Student: How does a binder grip a mostly helical surface crowded with arginines, whose side chains are charged at the tip but partly nonpolar along the stem? That is the problem at this site on very short patch repair endonuclease from Alphaproteobacteria.

The target sequence is: MTASRPDPITSARMAGVRQKGTQIETVVAGVLREKGLRYRKNVKQLAGSPDFANRSRHWAIFVNGCFWHHHTGCRKATVPKTNTDFWTRKFRDNRRRDAQAIRSLRRSGYHVIVVWECKKGRIRSKLGKILEARRIDPR

The starting minibinder, 87 residues long, is: NEEDRKLFSFMSEDELDILEQLMDIYLIEIGHKYSGPDDIREQAKKAALEIYETFELSKEEQEKVKKYFMAKVERYIEEQRKKKEQQ

Computed backbone of the complex, before any changes:
């Protein structure tokens, strides 16, 4: 069952979320380049279409907006009071899809990383783990 | 916390975060529709089945998740009972 059209406040919030997601993706790309990690963007051939991945080196990165993915413990992970049933079902379905994708990729031997927009300070350390876990030659 | 991480060593930290988020979302949905403790427990057990499928959990892993989730459900039920008594 789909909810009715979002109100103007919800629409403005969604627009802001998209803009911030682009900023985080730029930061991730910068850190990957700094560390010499080769990657492709928006890899649709892999489960969950990771925002960044390297299939030959078997790693994938998902960049999650805290609102859309309902990041527990994050101030941005609120449930809108308008259309609450729509949003909780949407968040549940998103989280289930995220879990299924991560599990599928891990079973295929991938090292999977999730980056949250509220955790920008952790990006460098999380991405450094790709080199440690895979012993990846930067070539 | 750290004890929870040890209990769920079969999950990555990111998977454990998603599990926690799913449990919270399911409880929000259940609490919006049901107020009776038995109804809440029944619906929570149904939600647990979806969690097992989502993570493709083994039977042993399912028991660990069930124990953890149902403990969270019982705390939720107790919190709702206390709110009712304060009225």
């Amino acid at each position: 069952m789909t909810a009715s059209r979002p109100d103007p406040i919800t629409s403005a919030r969604m627009a802001g979320v998209r803009q911030k997601g682009t900023q985080i993706e730029t930061v991730v790309a910068g850190v990957l380049r700094e560390k010499g990690l080769r990657y492709r963007k928006n890899v649709k051939q892999l489960a969950g279409s990771p925002d960044f991945a390297n299939r030959s080196r078997h790693w994938a990165i998902f960049v999650n907006g805290c609102f859309w993915h309902h990041h527990t413990g994050c101030r941005k992970a609120t449930v809108p009071k308008t259309n609450t049933d729509f949003w909780t079902r949407k968040f549940r379905d998103n989280r289930r899809r995220d879990a299924q994708a991560i599990r599928s990729l891990r079973r295929s031997g991938y090292h999977v990383i999730v980056v949250w927009e509220c955790k920008k300070g952790r990006i460098r350390s999380k991405l450094g783990k790709i080199l440690e876990a895979r012993r990846i030659d930067p070539r | 916390n750290e004890e929870d991480r040890k209990l769920f060593s079969f999950m990555s930290e990111d998977e454990l975060d998603i599990l926690e988020q799913l449990m919270d979302i399911y409880l929000i949905e259940i609490g919006h529709k049901y107020s009776g403790p038995d109804d809440i427990r029944e619906q929570a057990k149904k939600a647990a089945l979806e969690i097992y499928e989502t993570f493709e959990l083994s039977k042993e892993e399912q028991e660990k998740v069930k124990k953890y989730f149902m403990a969270k459900v019982e705390r939720y039920i107790e919190e709702q009972r206390k709110k009712k008594e304060q009225q």

Tutor: All structures here are computed, and each shift in binding reflects how a prediction rates that variant's interface, with nothing measured. Every round builds on the running best and is compared with it.

Student: Does changing the binder's Ile18 to Gln enhance binding?

Tutor: No, predicted binding is diminished. Ile18, in the binder's second helix, rests against the target's Arg95, Asp98 and Ala99. Glutamine instead hydrogen bonds to Arg95 and touches the target's Ile102, while the binder's Gln21 lets go of Arg95. Nonpolar packing seems to suit this spot better, and Ile18 stays.

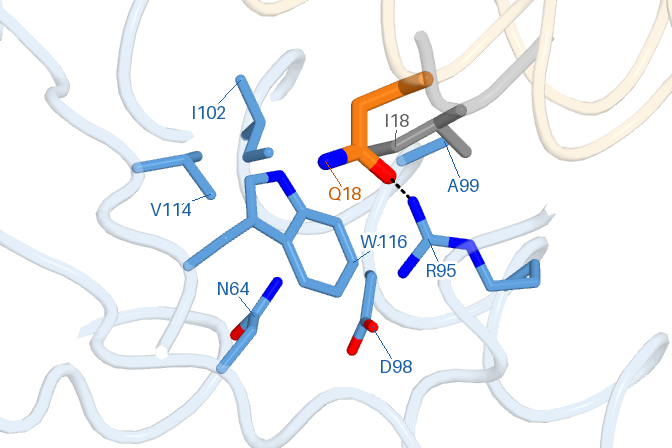
Ile18 to Gln, with the old side chain gray, the new one orange, and target residues including Arg95, Asp98, Ala99 and Ile102 blue. Dashes in these pictures mark polar contacts in a single prediction; a bond that most other predictions lack is treated as absent in the text.

Student: Would Asp14 to Trp compromise the binder's hold?

Tutor: Yes, the modelled hold loosens. Asp14, early in the second helix, forms a salt bridge with the target's Lys126 and a hydrogen bond to the backbone of its Val114. Tryptophan lies against Ile113 and Val114 on that strand and bonds to the Val112 backbone, which apparently does not repay the lost interactions.

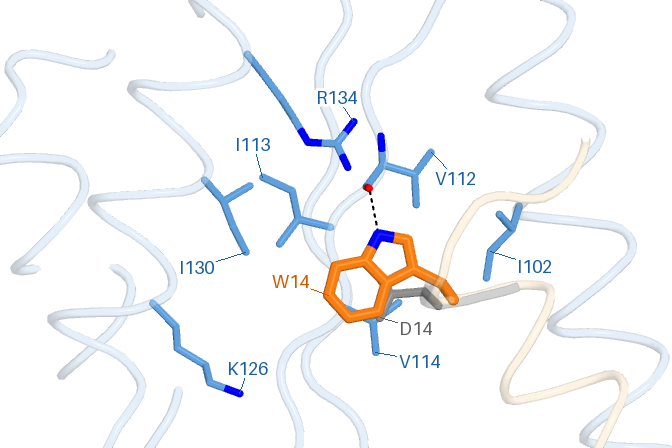
Asp14 to Trp, with the target's Val112, Ile113, Val114 and Lys126.

Student: What would you expect Met11 to Leu to do to binding strength?

Tutor: It is predicted to strengthen it. Either side chain at this binder loop position only grazes the target's Arg103 and Arg106, so the contacts do not explain the gain. Leu11 joins the running best.

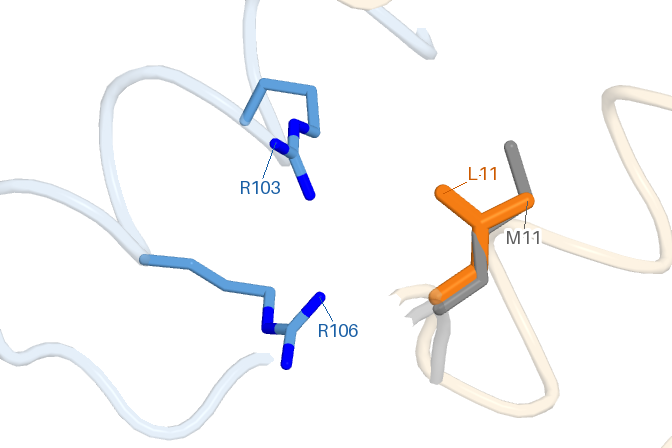
Met11 to Leu, with the target's Arg103 and Arg106.

Student: Is binding enhanced by Glu13 to Asp?

Tutor: No, it is essentially unaltered in the prediction. Neither acid keeps a contact with the target from this position in the second helix, so Glu13 remains.

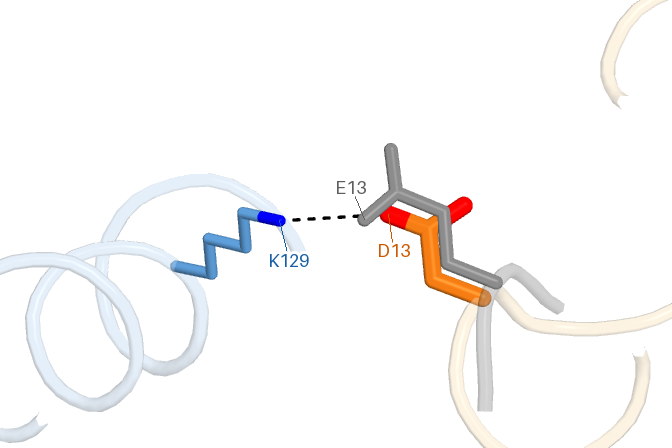
Glu13 to Asp, with the target's Lys129.

Student: Would Ile25 to Asn loosen the hold?

Tutor: Unlikely; the computed hold stays about the same. Ile25, in the second helix, lies against the target's His70, Thr88, Phe91 and Arg92. Asparagine keeps the Arg92 contact and hydrogen bonds to the Phe91 backbone, perhaps offsetting the lost packing. The running best keeps isoleucine.

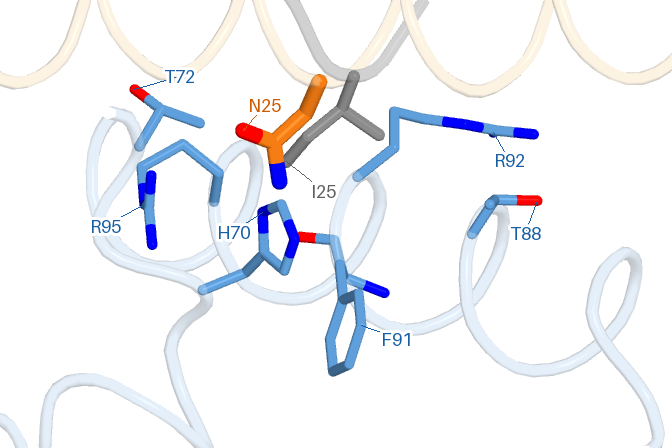
Ile25 to Asn, with the target's His70, Thr88, Phe91 and Arg92.

Student: What should Gly36 to Asp do to binding, if anything?

Tutor: Probably nothing, going by the prediction. Neither residue engages the target from this binder loop, so the added negative charge has no lasting partner there. The change is not kept.

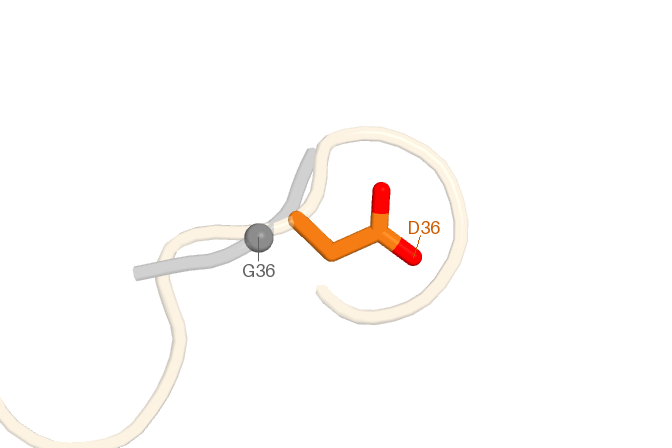
Gly36 to Asp, with no target residue close enough to draw.

Student: Does Glu29 to Met enhance binding?

Tutor: Yes, predicted binding is enhanced. Glu29, late in the second helix, touches the target's Thr88 and forms a salt bridge with its Arg92. Methionine gives up the bridge but lies along Thr88, Arg89 and Arg92. A flexible nonpolar chain against the arginine stems may be worth more here than a charge pair. Met29 is carried forward.

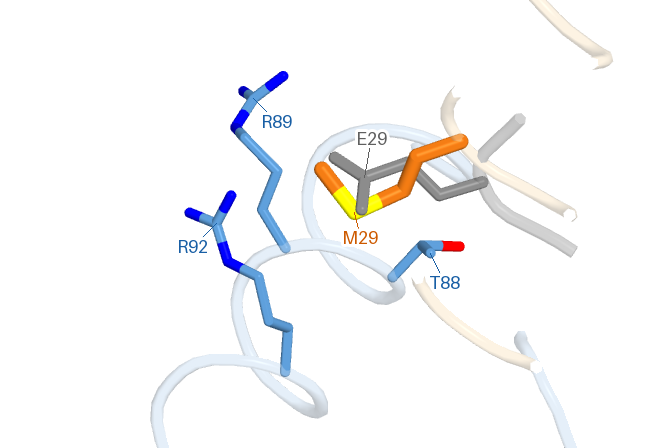
Glu29 to Met, with the target's Thr88, Arg89 and Arg92.

Student: Is Glu15 to His likely to compromise the hold?

Tutor: Yes, the predicted hold is far weaker. From the second helix, Glu15 forms salt bridges with the target's Arg103 and Arg106 and leans on its Ile102. Histidine keeps no stable contact, and the binder sits differently on the target. Being mostly uncharged, it presumably cannot replace the acid that anchors this end of the helix.

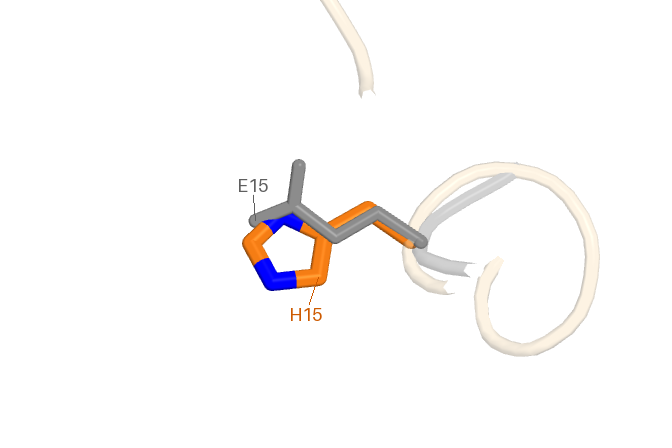
Glu15 to His, with the old binder laid onto the variant's pose and no target residue near enough to draw.

Student: What would you expect from Phe10 to His together with Glu56 to Asp?

Tutor: Much weaker predicted binding. Both sit in binder loops. The backbone hydrogen bond at position 10 moves from the target's Arg103 to its Arg106. Glu56 holds the target's Arg107 through packing, a salt bridge and a backbone hydrogen bond, whereas the shorter aspartate hardly reaches it, and the binder shifts. Lost reach is a plausible cause, but neither change is tried alone.

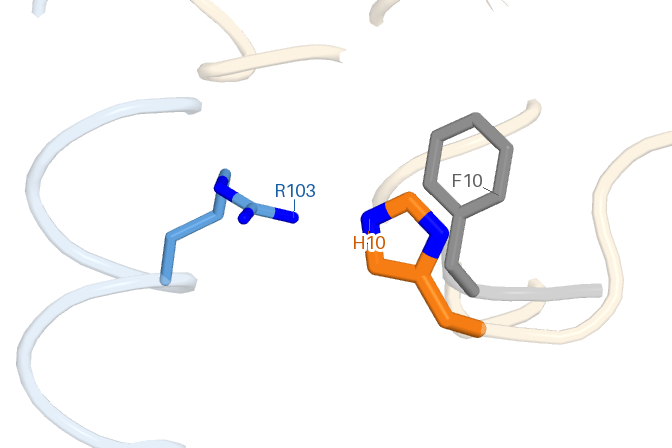
Phe10 to His, with the target's Arg103.

Student: Is binding improved by Asp39 to Ala?

Tutor: No, the computed binding is essentially unaltered. This position in the third helix has no lasting target contact before or after, which may be why its charge is dispensable. Asp39 stays.

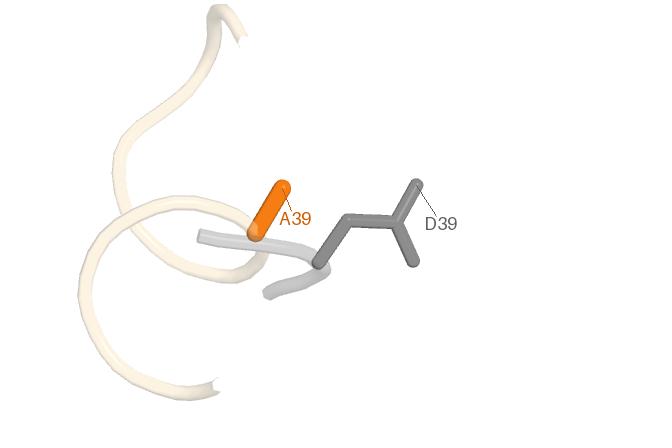
Asp39 to Ala, with no target residue within drawing range.

Student: Would Glu50 to Gln with Thr54 to Tyr compromise the hold?

Tutor: Yes, the expected loss is large. These third-helix residues both engage the target's Arg96, Glu50 by a salt bridge and Thr54 by a hydrogen bond and packing. The variant cannot be placed on the target with confidence, so its contacts are unknown. Lost charge, added bulk or both could be responsible.

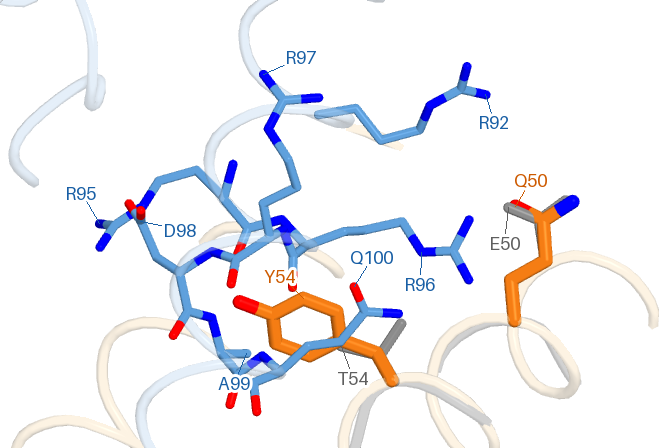
Glu50 to Gln and Thr54 to Tyr, laid onto the earlier design's pose, with target residues including Arg96, Ala99 and Gln100.

Student: How might Ser12 to Glu affect binding strength?

Tutor: It is predicted to make little difference. Both residues rest against the target's Arg106 from a binder loop. Glutamate makes no salt bridge of its own, although the binder's Asp14 gains one with Arg106 while losing its packing against the target's Val114. Ser12 is retained.

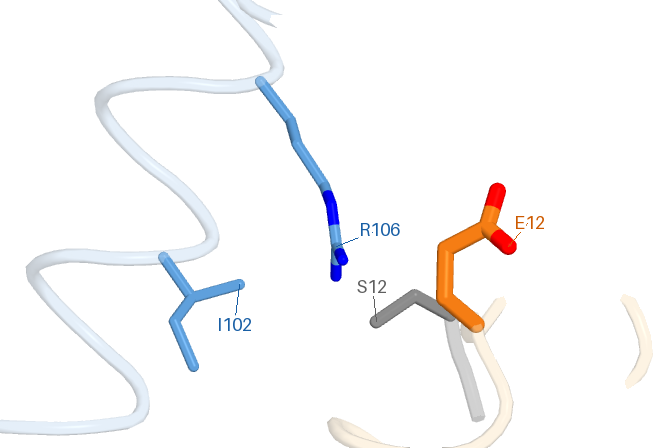
Ser12 to Glu, with the target's Ile102 and Arg106.

Student: Does the Met23 to Phe variant bind better?

Tutor: No, modelled binding is about the same. Although position 23 belongs to the second helix, neither side chain settles against the target, and the running best is unchanged.

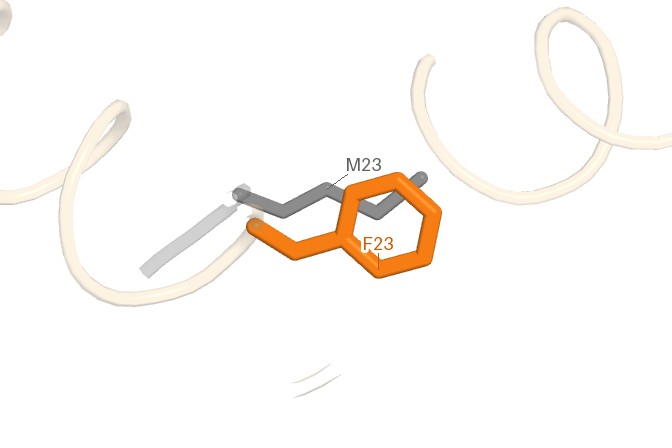
Met23 to Phe, with no target residue close enough to show.

Student: Would Thr54 to Leu weaken the hold?

Tutor: Yes, the predicted hold is much weaker. Leucine touches the target's Arg96, Ala99 and Gln100, but cannot make threonine's hydrogen bond to Arg96. The binder's Leu22 also loses Arg96, and its Phe10 loses the bond to the target's Arg103. This suggests that position 54 needs a small polar side chain, which also fits the round containing tyrosine.

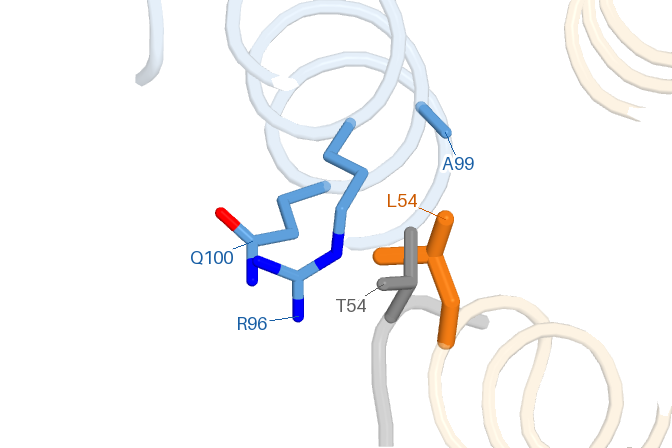
Thr54 to Leu, with the target's Arg96, Ala99 and Gln100.

Student: What do you expect Glu20 to Leu with His32 to Asn to do?

Tutor: Probably strengthen binding, according to the prediction. Both lie in the second helix. Position 20 has no persistent target contact either way, and asparagine drops the faint touch of His32 on the target's Asp85. The contacts offer no clear explanation, and neither change can take the credit alone. Both enter the running best.

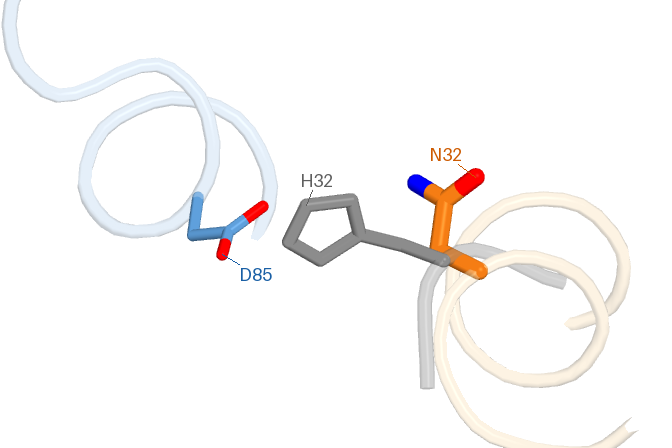
His32 to Asn, with the target's Asp85.

Student: Is binding enhanced by Phe10 to Tyr with Glu15 to Gln?

Tutor: No, predicted binding is greatly diminished. The backbone bond from Phe10 to the target's Arg103 disappears, as do the Glu15 salt bridges to Arg103 and Arg106, and the binder docks differently. Glutamine has roughly glutamate's shape without its charge, so the result fits a need for an acid at position 15, though tyrosine may contribute.

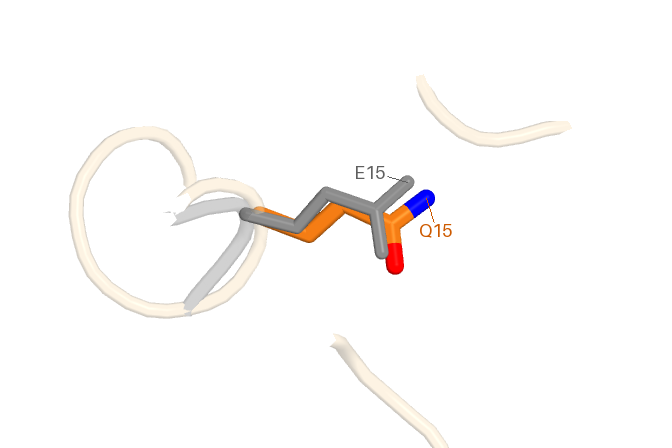
Glu15 to Gln, with the old binder laid onto the variant's pose and no target residue close enough to draw.

Student: Would Leu11 to Gln with Asp14 to Ser compromise the hold?

Tutor: Yes, the computed hold weakens sharply. Position 11 loses its light touch on the target's Arg103 and Arg106. Position 14 leaves the target's Val114, and with the binder in another placement, serine hydrogen bonds to the target's Asn83. Either original residue may help seat the binder, but this round cannot separate them.

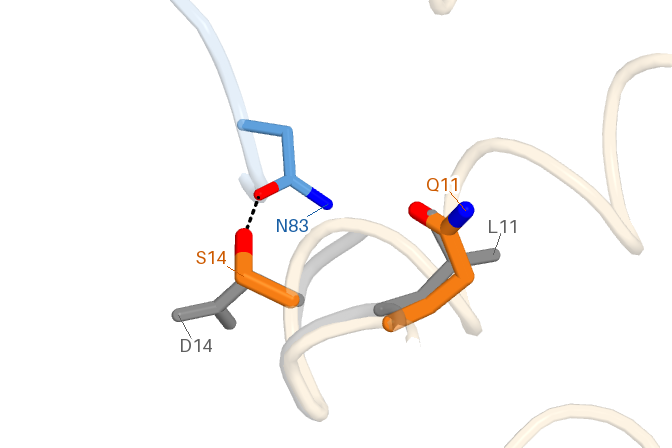
Leu11 to Gln and Asp14 to Ser, with the old binder laid onto the variant's pose and the target's Asn83 drawn.

Student: Which design comes out best overall?

Tutor: The one carrying Met11 to Leu, Glu20 to Leu, Glu29 to Met and His32 to Asn. Its predicted binding is far better than that of the start, and its interface is modelled with confidence.

Its sequence is: NEEDRKLFSFLSEDELDILLQLMDIYLIMIGNKYSGPDDIREQAKKAALEIYETFELSKEEQEKVKKYFMAKVERYIEEQRKKKEQQ

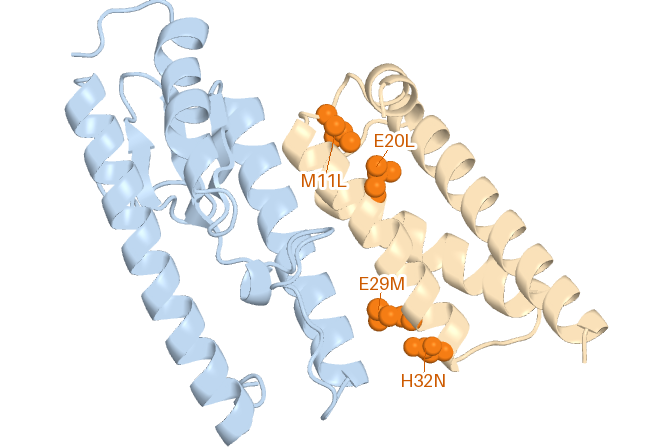
The whole final complex, with the target pale blue, the binder pale orange, and side chains that differ from the start as orange spheres.

Student: So what does this target want from a binder?

Tutor: The predictions favor acids placed where they can reach particular arginines. The clearest case is the binder's Glu15, paired with the target's Arg103 and Arg106. The binder's Glu50 and Glu53 meet the target's Arg96, and its Glu56 meets Arg107, though none of those is varied alone. Small, polar Thr54 is favored beside Arg96, and Asp14 beside the target's Val114 strand.

Along the second helix, the predictions favor nonpolar side chains at Ile18, against the target's Arg95 and Ala99, and at Met29, against its Thr88, Arg89 and Arg92. Between them, the binder's Gln21 supplies hydrogen bonds and its Leu22 and Tyr26 add packing, while position 25 tolerates asparagine. Leu11 and the pairing of Leu20 with Asn32 are favored too, for reasons the contacts leave open.

The predictions argue against removing the acid at position 15, putting glutamine at 18, or adding bulk at 14 or 54. Extra negative charge without a salt bridge of its own, as at 12 or 36, brings no expected gain, even on a surface this rich in arginine.